The binder covers a stretch of strands, with neighbouring loops and a short helical segment, on an integron gene cassette protein from Kitasatospora. This surface mixes acidic side chains with basic and aromatic ones. The binder is a helical miniprotein of 84 residues.

Target sequence: MKLFIRALIIGDIDGEQVPEIAATSLDSFSHNPFVVFADGWEIEVGTTSDLRGDATWQPGIERSTYYLDCWPESELSWQEIYAALDKLRHGFEAAGTRLAWQLIDQLAE

Starting binder: SAERPRALRRLKMFIRYLLRTGSLVSLEEEVAWAFENGASFEDIIEALRFVAEDEGYSPEEAEEKVREIGPLLREYVERAARRQ

In silico complex, binder last:
């Protein structure tokens, strides 16, 4: 069992802004157009159409064009998790969007 | 491995960037990571085809991209295999 958090970005946004907003929200910067490293998190920015047929697909993905997969780099407390998610939520709300959260269990095939 | 699905999802992001911009940034590293985590060359080609069709290419145009880019992806896999 390997858990990560997926944020679906609801609302209109330019894909190029997504990693910048995520990095800024967590007081960090993007290392490339798709991956943000921030204080105990590795955040992958993706296009929801890439999840078609993927084992981690869950209902509701079709509501957004872009998503964040948030992978903790170390064990985090629930307080630390909620604090980071709240920062991301505020950043994307300031950009005119909102986040819908999914907890995903990535199973070995 | 458990990392295979993640590696293939991540590889699709870099393939999309390649198709949109022509940039090879991090592509070799991402192909290697997918291969090291159990993706076959065929899985990597299927990821390319998937993204090409998602970007609006017809099946015929997607196969042209496979012919154009496939040799590079094969070379990346072969380099990764030699390191194993």
């Amino acid at each position: 069992m390997k858990l990560f958090i997926r944020a679906l970005i609801i609302g209109d946004i330019d894909g190029e802004q997504v990693p910048e907003i995520a990095a800024t929200s967590l007081d960090s910067f993007s290392h490339n157009p798709f991956v943000v490293f921030a204080d105990g998190w590795e955040i992958e920015v993706g296009t929801t159409s890439d999840l078609r047929g993927d084992a981690t697909w869950q209902p509701g993905i079709e509501r957004s064009t872009y998503y964040l997969d948030c992978w903790p780099e170390s064990e985090l407390s629930w307080q630390e998790i909620y604090a980071a998610l709240d920062k991301l939520r505020h950043g994307f709300e300031a950009a005119g969007t909102r986040l819908a959260w999914q907890l995903i269990d990535q199973l070995a095939e | 491995s458990a990392e295979r699905p993640r590696a293939l999802r991540r590889l699709k992001m870099f393939i999309r960037y390649l198709l949109r911009t022509g940039s090879l940034v991090s592509l070799e590293e991402e192909v290697a990571w997918a291969f090291e985590n159990g993706a076959s060359f065929e899985d990597i080609i299927e990821a390319l085809r998937f993204v090409a069709e998602d970007e609006g290419y017809s099946p015929e145009e997607a196969e042209e991209k496979v012919r154009e880019i496939g040799p590079l992806l094969r070379e990346y896999v072969e380099r990764a295999a030699r390191r194993q």

All structures and binding outcomes here come from computation, not measurement. Every swap is made in the binder, and each mutant is compared with the baseline, the best design up to that point.

## Mutant 1

Will R10→D/Y17→V let the binder engage the target more strongly?

No, it is predicted to bind less strongly. In the baseline's first helix, R10 forms salt bridges with target E42 and E44, while Y17 rests against target P33 and F34. The mutant cannot be placed reliably. Aspartate probably repels the glutamates and valine offers less surface, but their effects cannot be separated.

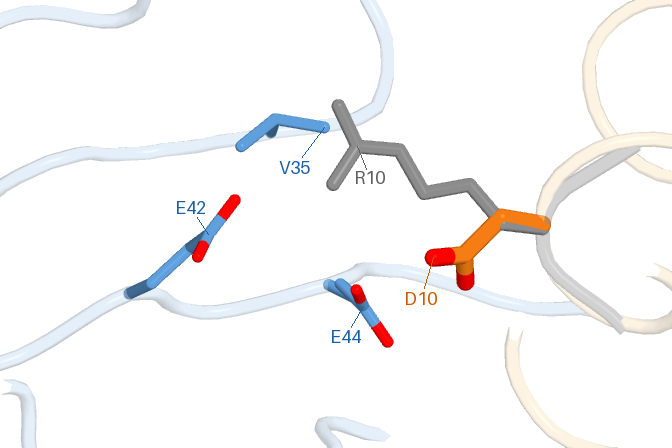
R10→D laid onto the baseline's pose, with the old side chain gray, the new one orange, and target V35, E42 and E44 blue. In every panel, a dashed line is a polar contact in that particular model; the text goes by what most predictions agree on, which may be fewer bonds.

## Mutant 2

Does F14→Y damage binding to the target?

It doesn't; predicted binding improves greatly. F14, in helix 1, lies against target N32 and F34. Tyrosine hydrogen-bonds to N32 and contacts target P33, F34 and V35, while binder V25 also reaches P33. A ring tipped with a hydroxyl seems to suit this partly greasy, partly polar loop. F14→Y joins the baseline.

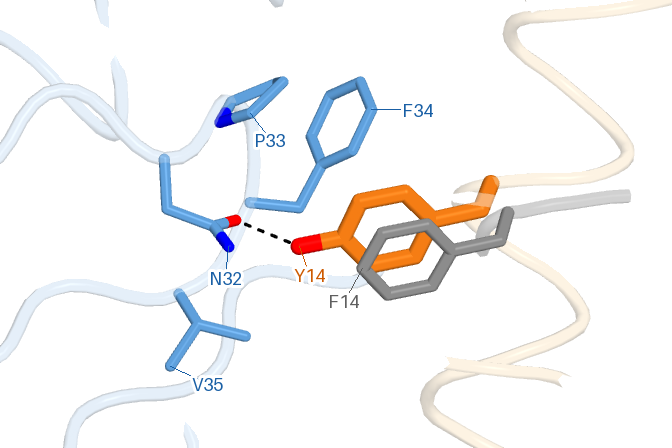
F14→Y beside target N32, P33, F34 and V35.

## Mutant 3

Assuming Y14→N/F50→I were built, would it beat the baseline at binding?

Probably not; it is expected to fall short. Of tyrosine's contacts, N14 keeps only target F34. In helix 3, isoleucine gives up the contacts F50 makes with target D50 and R52, and binder D54 loses its hydrogen bond to target S49. Gains elsewhere along helix 1 evidently do not compensate, and either swap could be responsible.

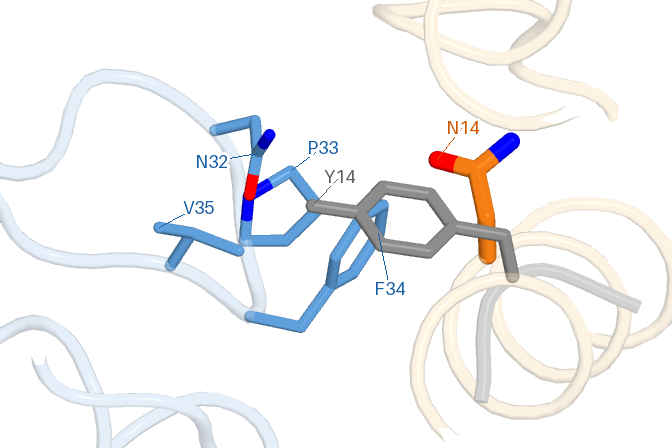
Y14→N beside target N32, P33, F34 and V35.

## Mutant 4

Will D54→W strengthen the binder's hold on the target?

No, the modelled hold is far weaker. Binder D54, in helix 3, hydrogen-bonds to target S49 and pairs with target R52, although it sits near the like-charged D50. With tryptophan, no dependable complex emerges. A bulky ring is probably a poor match for this polar spot.

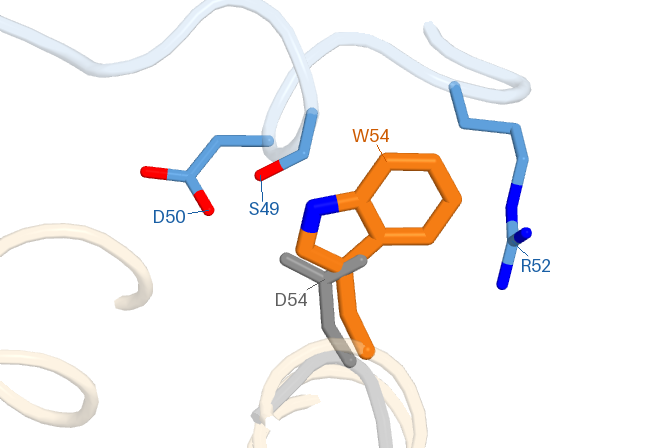
D54→W with target S49, D50 and R52.

## Mutant 5

Does M13→W harm binding?

It does; predicted binding suffers badly. M13, in helix 1, fits against target F34, G46 and Y66, whereas the mutant's position on the target is uncertain. Flexible methionine can follow the surface over a glycine, where a large, rigid indole may hold the helix away.

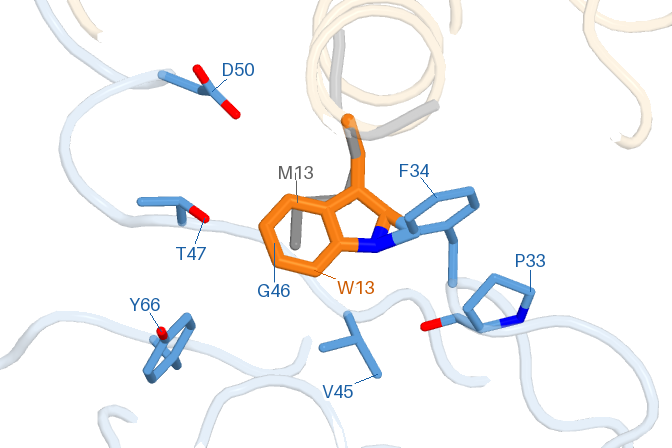
M13→W with target residues including F34, G46 and Y66.

## Mutant 6

If R9→W were made, would it outperform the baseline?

Probably not; it is predicted to fall far short. From helix 1, R9 forms salt bridges with target D54 and D69 and a hydrogen bond with target Q106, despite the target's R6 nearby. The mutant finds no convincing placement, likely because tryptophan cannot replace those charge pairs.

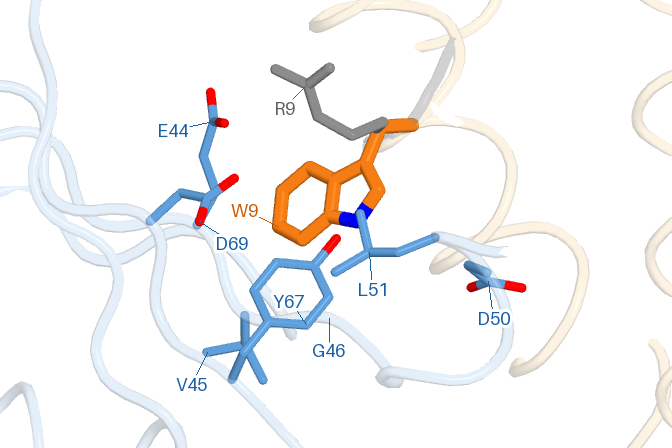
R9→W laid onto the baseline's pose, near target L51, Y67 and D69.

## Mutant 7

Will E3→S/R6→Q let the binder engage more strongly?

No, computed binding is much weaker. Early in helix 1, E3 pairs with target K2, while binder R6 pairs with target E42 and E44 and leans on W71. The mutant has no trustworthy bound arrangement. Losing complementary charges is a plausible cause, though neither swap is tested alone.

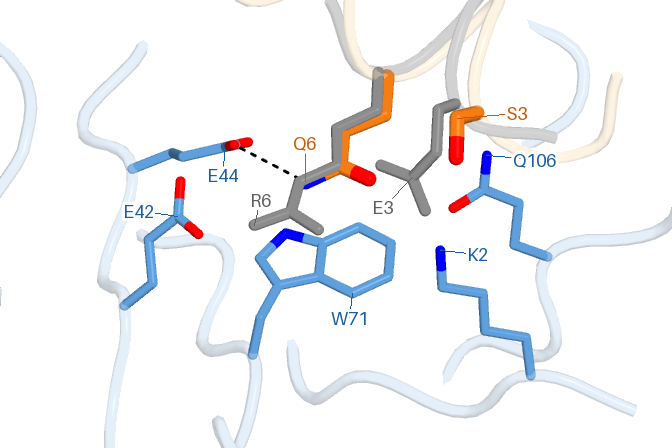
E3→S/R6→Q with target K2, E42, E44 and W71.

## Mutant 8

Is R4→E damaging to binding?

It is; predicted binding drops sharply. R4, in helix 1, has no persistent target contact in this baseline, and the mutant cannot be positioned with confidence, so contacts do not explain the result. Reversing a positive charge may weaken longer-range attraction to a largely acidic surface.

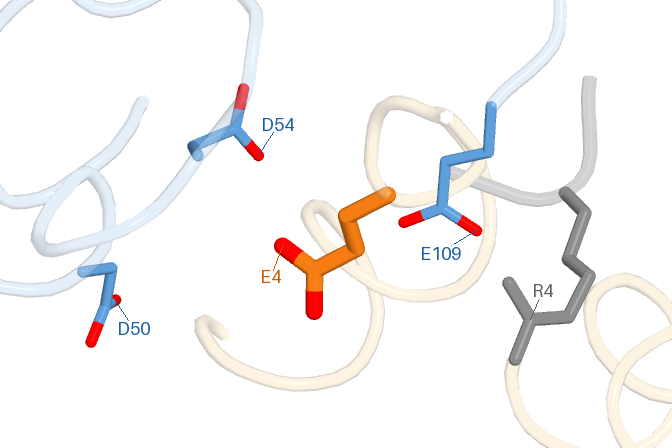
R4→E laid onto the baseline's pose, with target D50, D54 and E109.

## Mutant 9

Assuming M13→Q/D54→N were built, would it bind better than the baseline?

Most likely, yes; the prediction improves. Q13 stays against target F34 and G46, leaves Y66, and adds hydrogen bonds to target T47 and D50. N54 trades the salt bridge with target R52 for hydrogen bonds to R52, D50 and the S49 backbone, removing a negative charge beside D50. Binder R4 also reaches target E109.

Neutral amides appear to suit this polar patch, though neither swap can take sole credit. Both join Y14 in the baseline.

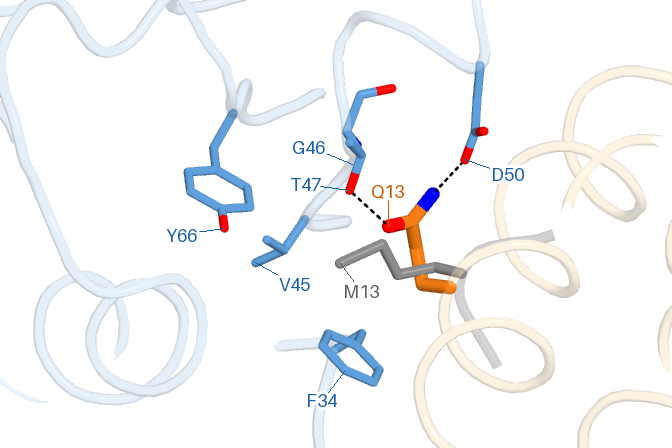
M13→Q with target F34, G46, T47, D50 and Y66.

## Mutant 10

Will Q13→R tighten the interaction with the target?

No, it is predicted to loosen it greatly. Arginine gains salt bridges with target E44 and D69 and hydrogen bonds to Y67 and the V45 backbone, but abandons glutamine's bonds to target T47 and D50. Binder R10 and K12 also lose contact with target V35 and D50, respectively. The longer side chain may win its new partners at the expense of the helix's fit.

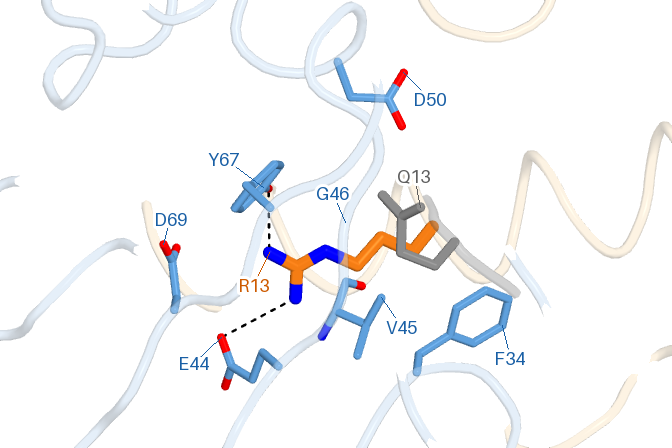
Q13→R with target F34, E44, V45, Y67 and D69.

## Mutant 11

Does P5→E impair binding?

It doesn't; computed binding is about the same. P5, near the start of helix 1, rests on target E109, while glutamate only grazes target Q106. Binder R4 loses its hold on E109 as binder A2 gains contact with Q106. These peripheral changes seem to matter little overall, and the baseline keeps proline.

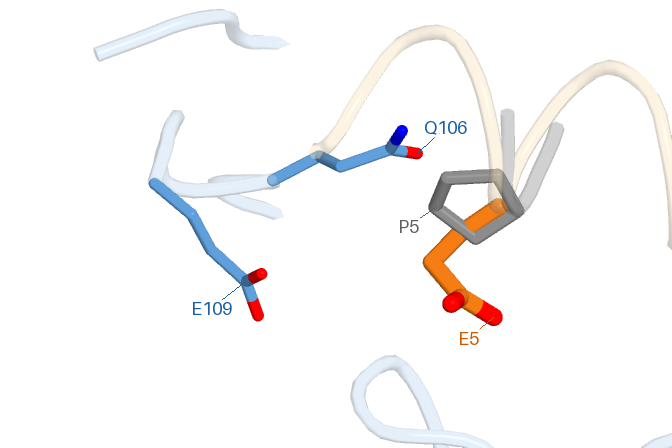
P5→E near target Q106 and E109.

## Mutant 12

If F50→N were built, would it surpass the baseline?

Probably not; they are expected to be even. Binder F50 lies against target D50, which asparagine hardly reaches, while binder N54 gains contact with target S49. The ring apparently contributes little that cannot be made up nearby. F50 stays.

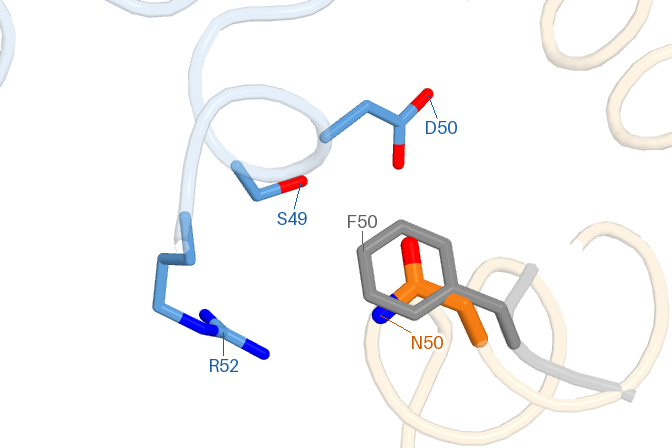
F50→N near target S49, D50 and R52.

## Mutant 13

Will S1→D/N54→E let the binder grip more strongly?

No, far less strongly in the prediction. At the binder's tip, S1 only brushes target E109, and aspartate makes no lasting contact. E54 hydrogen-bonds to target S49 and pairs with R52, but replaces the hydrogen bond to target D50 with a like-charge encounter. That repulsion, on a longer side chain than the original aspartate, may be costly, although S1→D could contribute too.

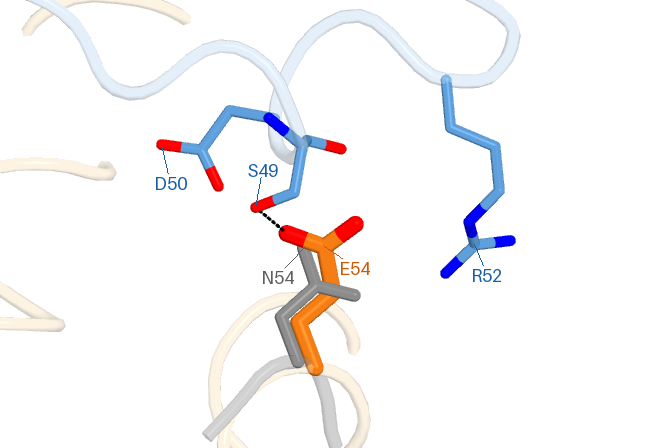
N54→E with target S49, D50 and R52.

## Mutant 14

Does F50→A damage binding?

It doesn't; modelled binding is stable. Alanine loses the contact with target D50, and binder N54 again settles against target S49. Together with F50→N, this suggests that position 50 needs no large side chain in this baseline. With no gain, the swap is not kept.

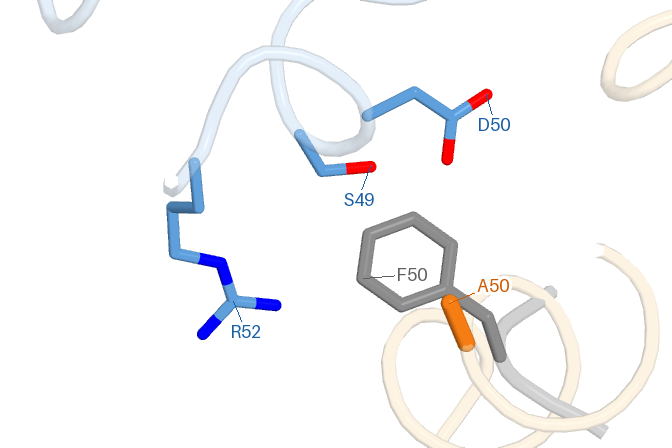
F50→A near target S49, D50 and R52.

## Mutant 15

Assuming R9→P were made, would it beat the baseline?

Probably not; predicted binding falls far behind. Arginine's links to target D54, D69 and Q106 are removed, and no reliable complex is found. Proline may also distort helix 1, but tryptophan's similar result points to the missing arginine as a shared cause.

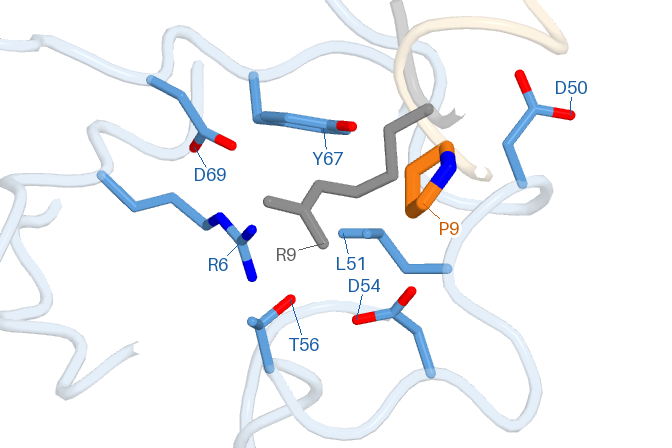
R9→P with target R6, D54, Y67 and D69.

## Mutant 16

Will Q13→R/F50→E make the binder engage more strongly?

No, it is expected to engage much less strongly. R13 forms salt bridges with target E44, D50 and D69 but lacks glutamine's bonds to T47. Binder R9, R10 and K12 each lose a packing contact, and E50 leaves target D50 to skim R52. Since Q13→R is very harmful alone, it is probably enough to explain this result.

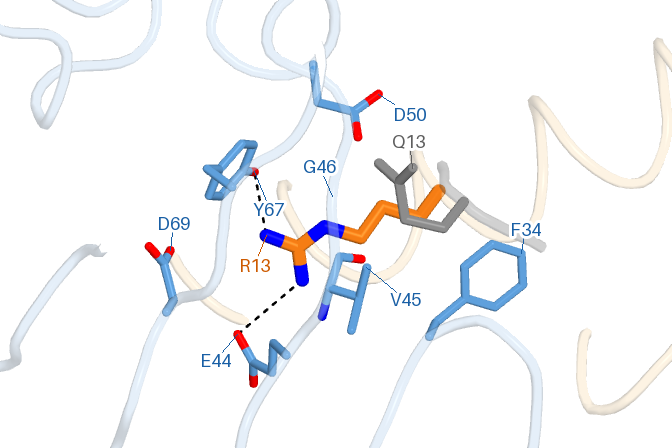
Q13→R with target F34, E44, D50, Y67 and D69.

## Mutant 17

Does R6→L hurt binding?

It does; computed binding suffers severely. Binder R6 bridges target E42 and E44 while lying against W71, and with leucine the binder has no well-defined seat. Leucine could in principle touch an aromatic ring, but cannot pair with acids. Like E3→S/R6→Q, this suggests that the charge matters here.

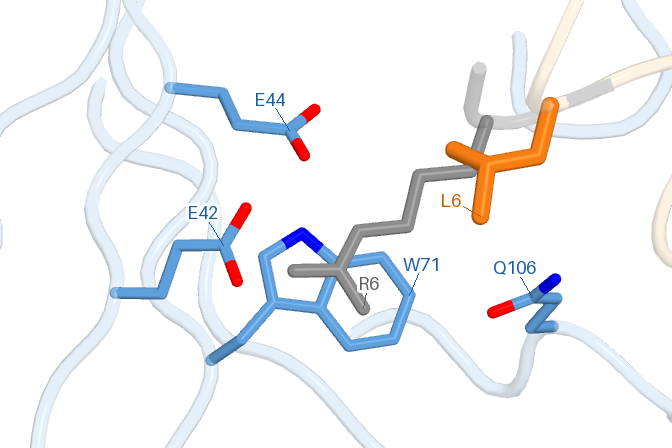
R6→L with target E42, E44, W71 and Q106.

## Mutant 18

If Q13→W were built, would it outdo the baseline?

Probably not; it is predicted to trail by a wide margin. Tryptophan contacts target F34, V45 and G46, but makes none of glutamine's hydrogen bonds to T47 and D50, and binder R4 slips off target E109. Tryptophan also fares badly in place of methionine, so bulk is a likely problem beyond the lost bonds.

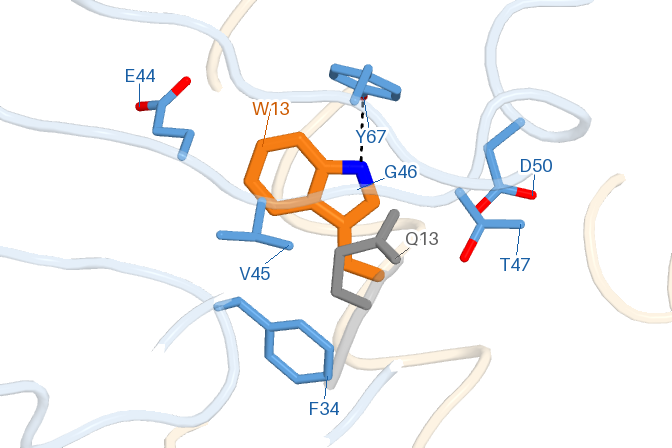
Q13→W with target F34, V45, G46, T47 and D50.

## Mutant 19

Will L18→Y let the binder engage the target more strongly?

Yes, it is predicted to bind more strongly. Neither leucine nor tyrosine at this helix 1 position keeps contact with the target. The gains appear in helix 3, where binder E53 pairs with target R52 and binder N54 rests against target S49. Tyrosine may adjust how the helices sit together, though the contacts do not establish this. The swap is kept.

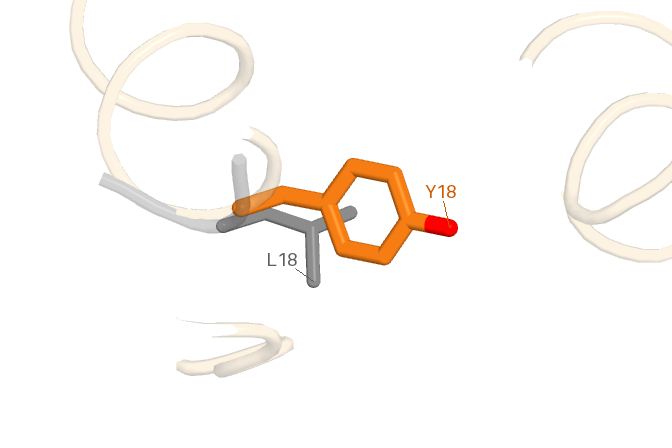
L18→Y, with no target residue close enough to be drawn.

## What this target wants from a binder

The best design carries M13→Q/F14→Y/L18→Y/D54→N. It has a confidently modelled interface and is predicted to bind far better than the starting design.

Final binder: SAERPRALRRLKQYIRYYLRTGSLVSLEEEVAWAFENGASFEDIIEALRFVAENEGYSPEEAEEKVREIGPLLREYVERAARRQ

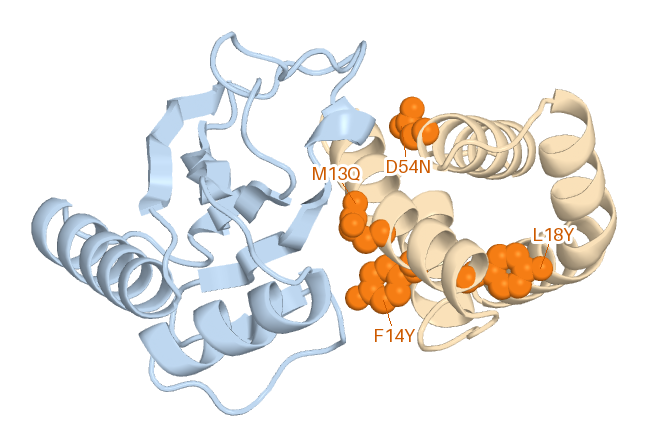
The final complex, with the target pale blue, the binder pale orange, and side chains that differ from the start as orange spheres.

The predictions favor a helix that presents arginines to the target's acids: binder R6 and R10 toward target E42 and E44, and binder R9 toward target D54 and D69. Single swaps support positions 6 and 9, while the evidence for position 10 comes from a double swap. Arginine is also much preferred to glutamate at binder position 4.

Further along the binder, they favor tyrosine at 14, combining ring contact and hydrogen bonding at the target's N32 to F34 loop. Position 13 suits a flexible, uncharged side chain of moderate size over target F34 and G46, and position 54 a small polar one beside target S49, D50 and R52. Glutamine and asparagine, introduced together, are the best pair tried there. Tyrosine at 18 seems to help indirectly, while positions 5 and 50 tolerate the single swaps tested.

The predictions argue against removing the binder's interface arginines, placing tryptophan at 13 or 54, or placing arginine at 13, even though it adds salt bridges. Less certainly, they also disfavor glutamate at binder position 54, beside target D50.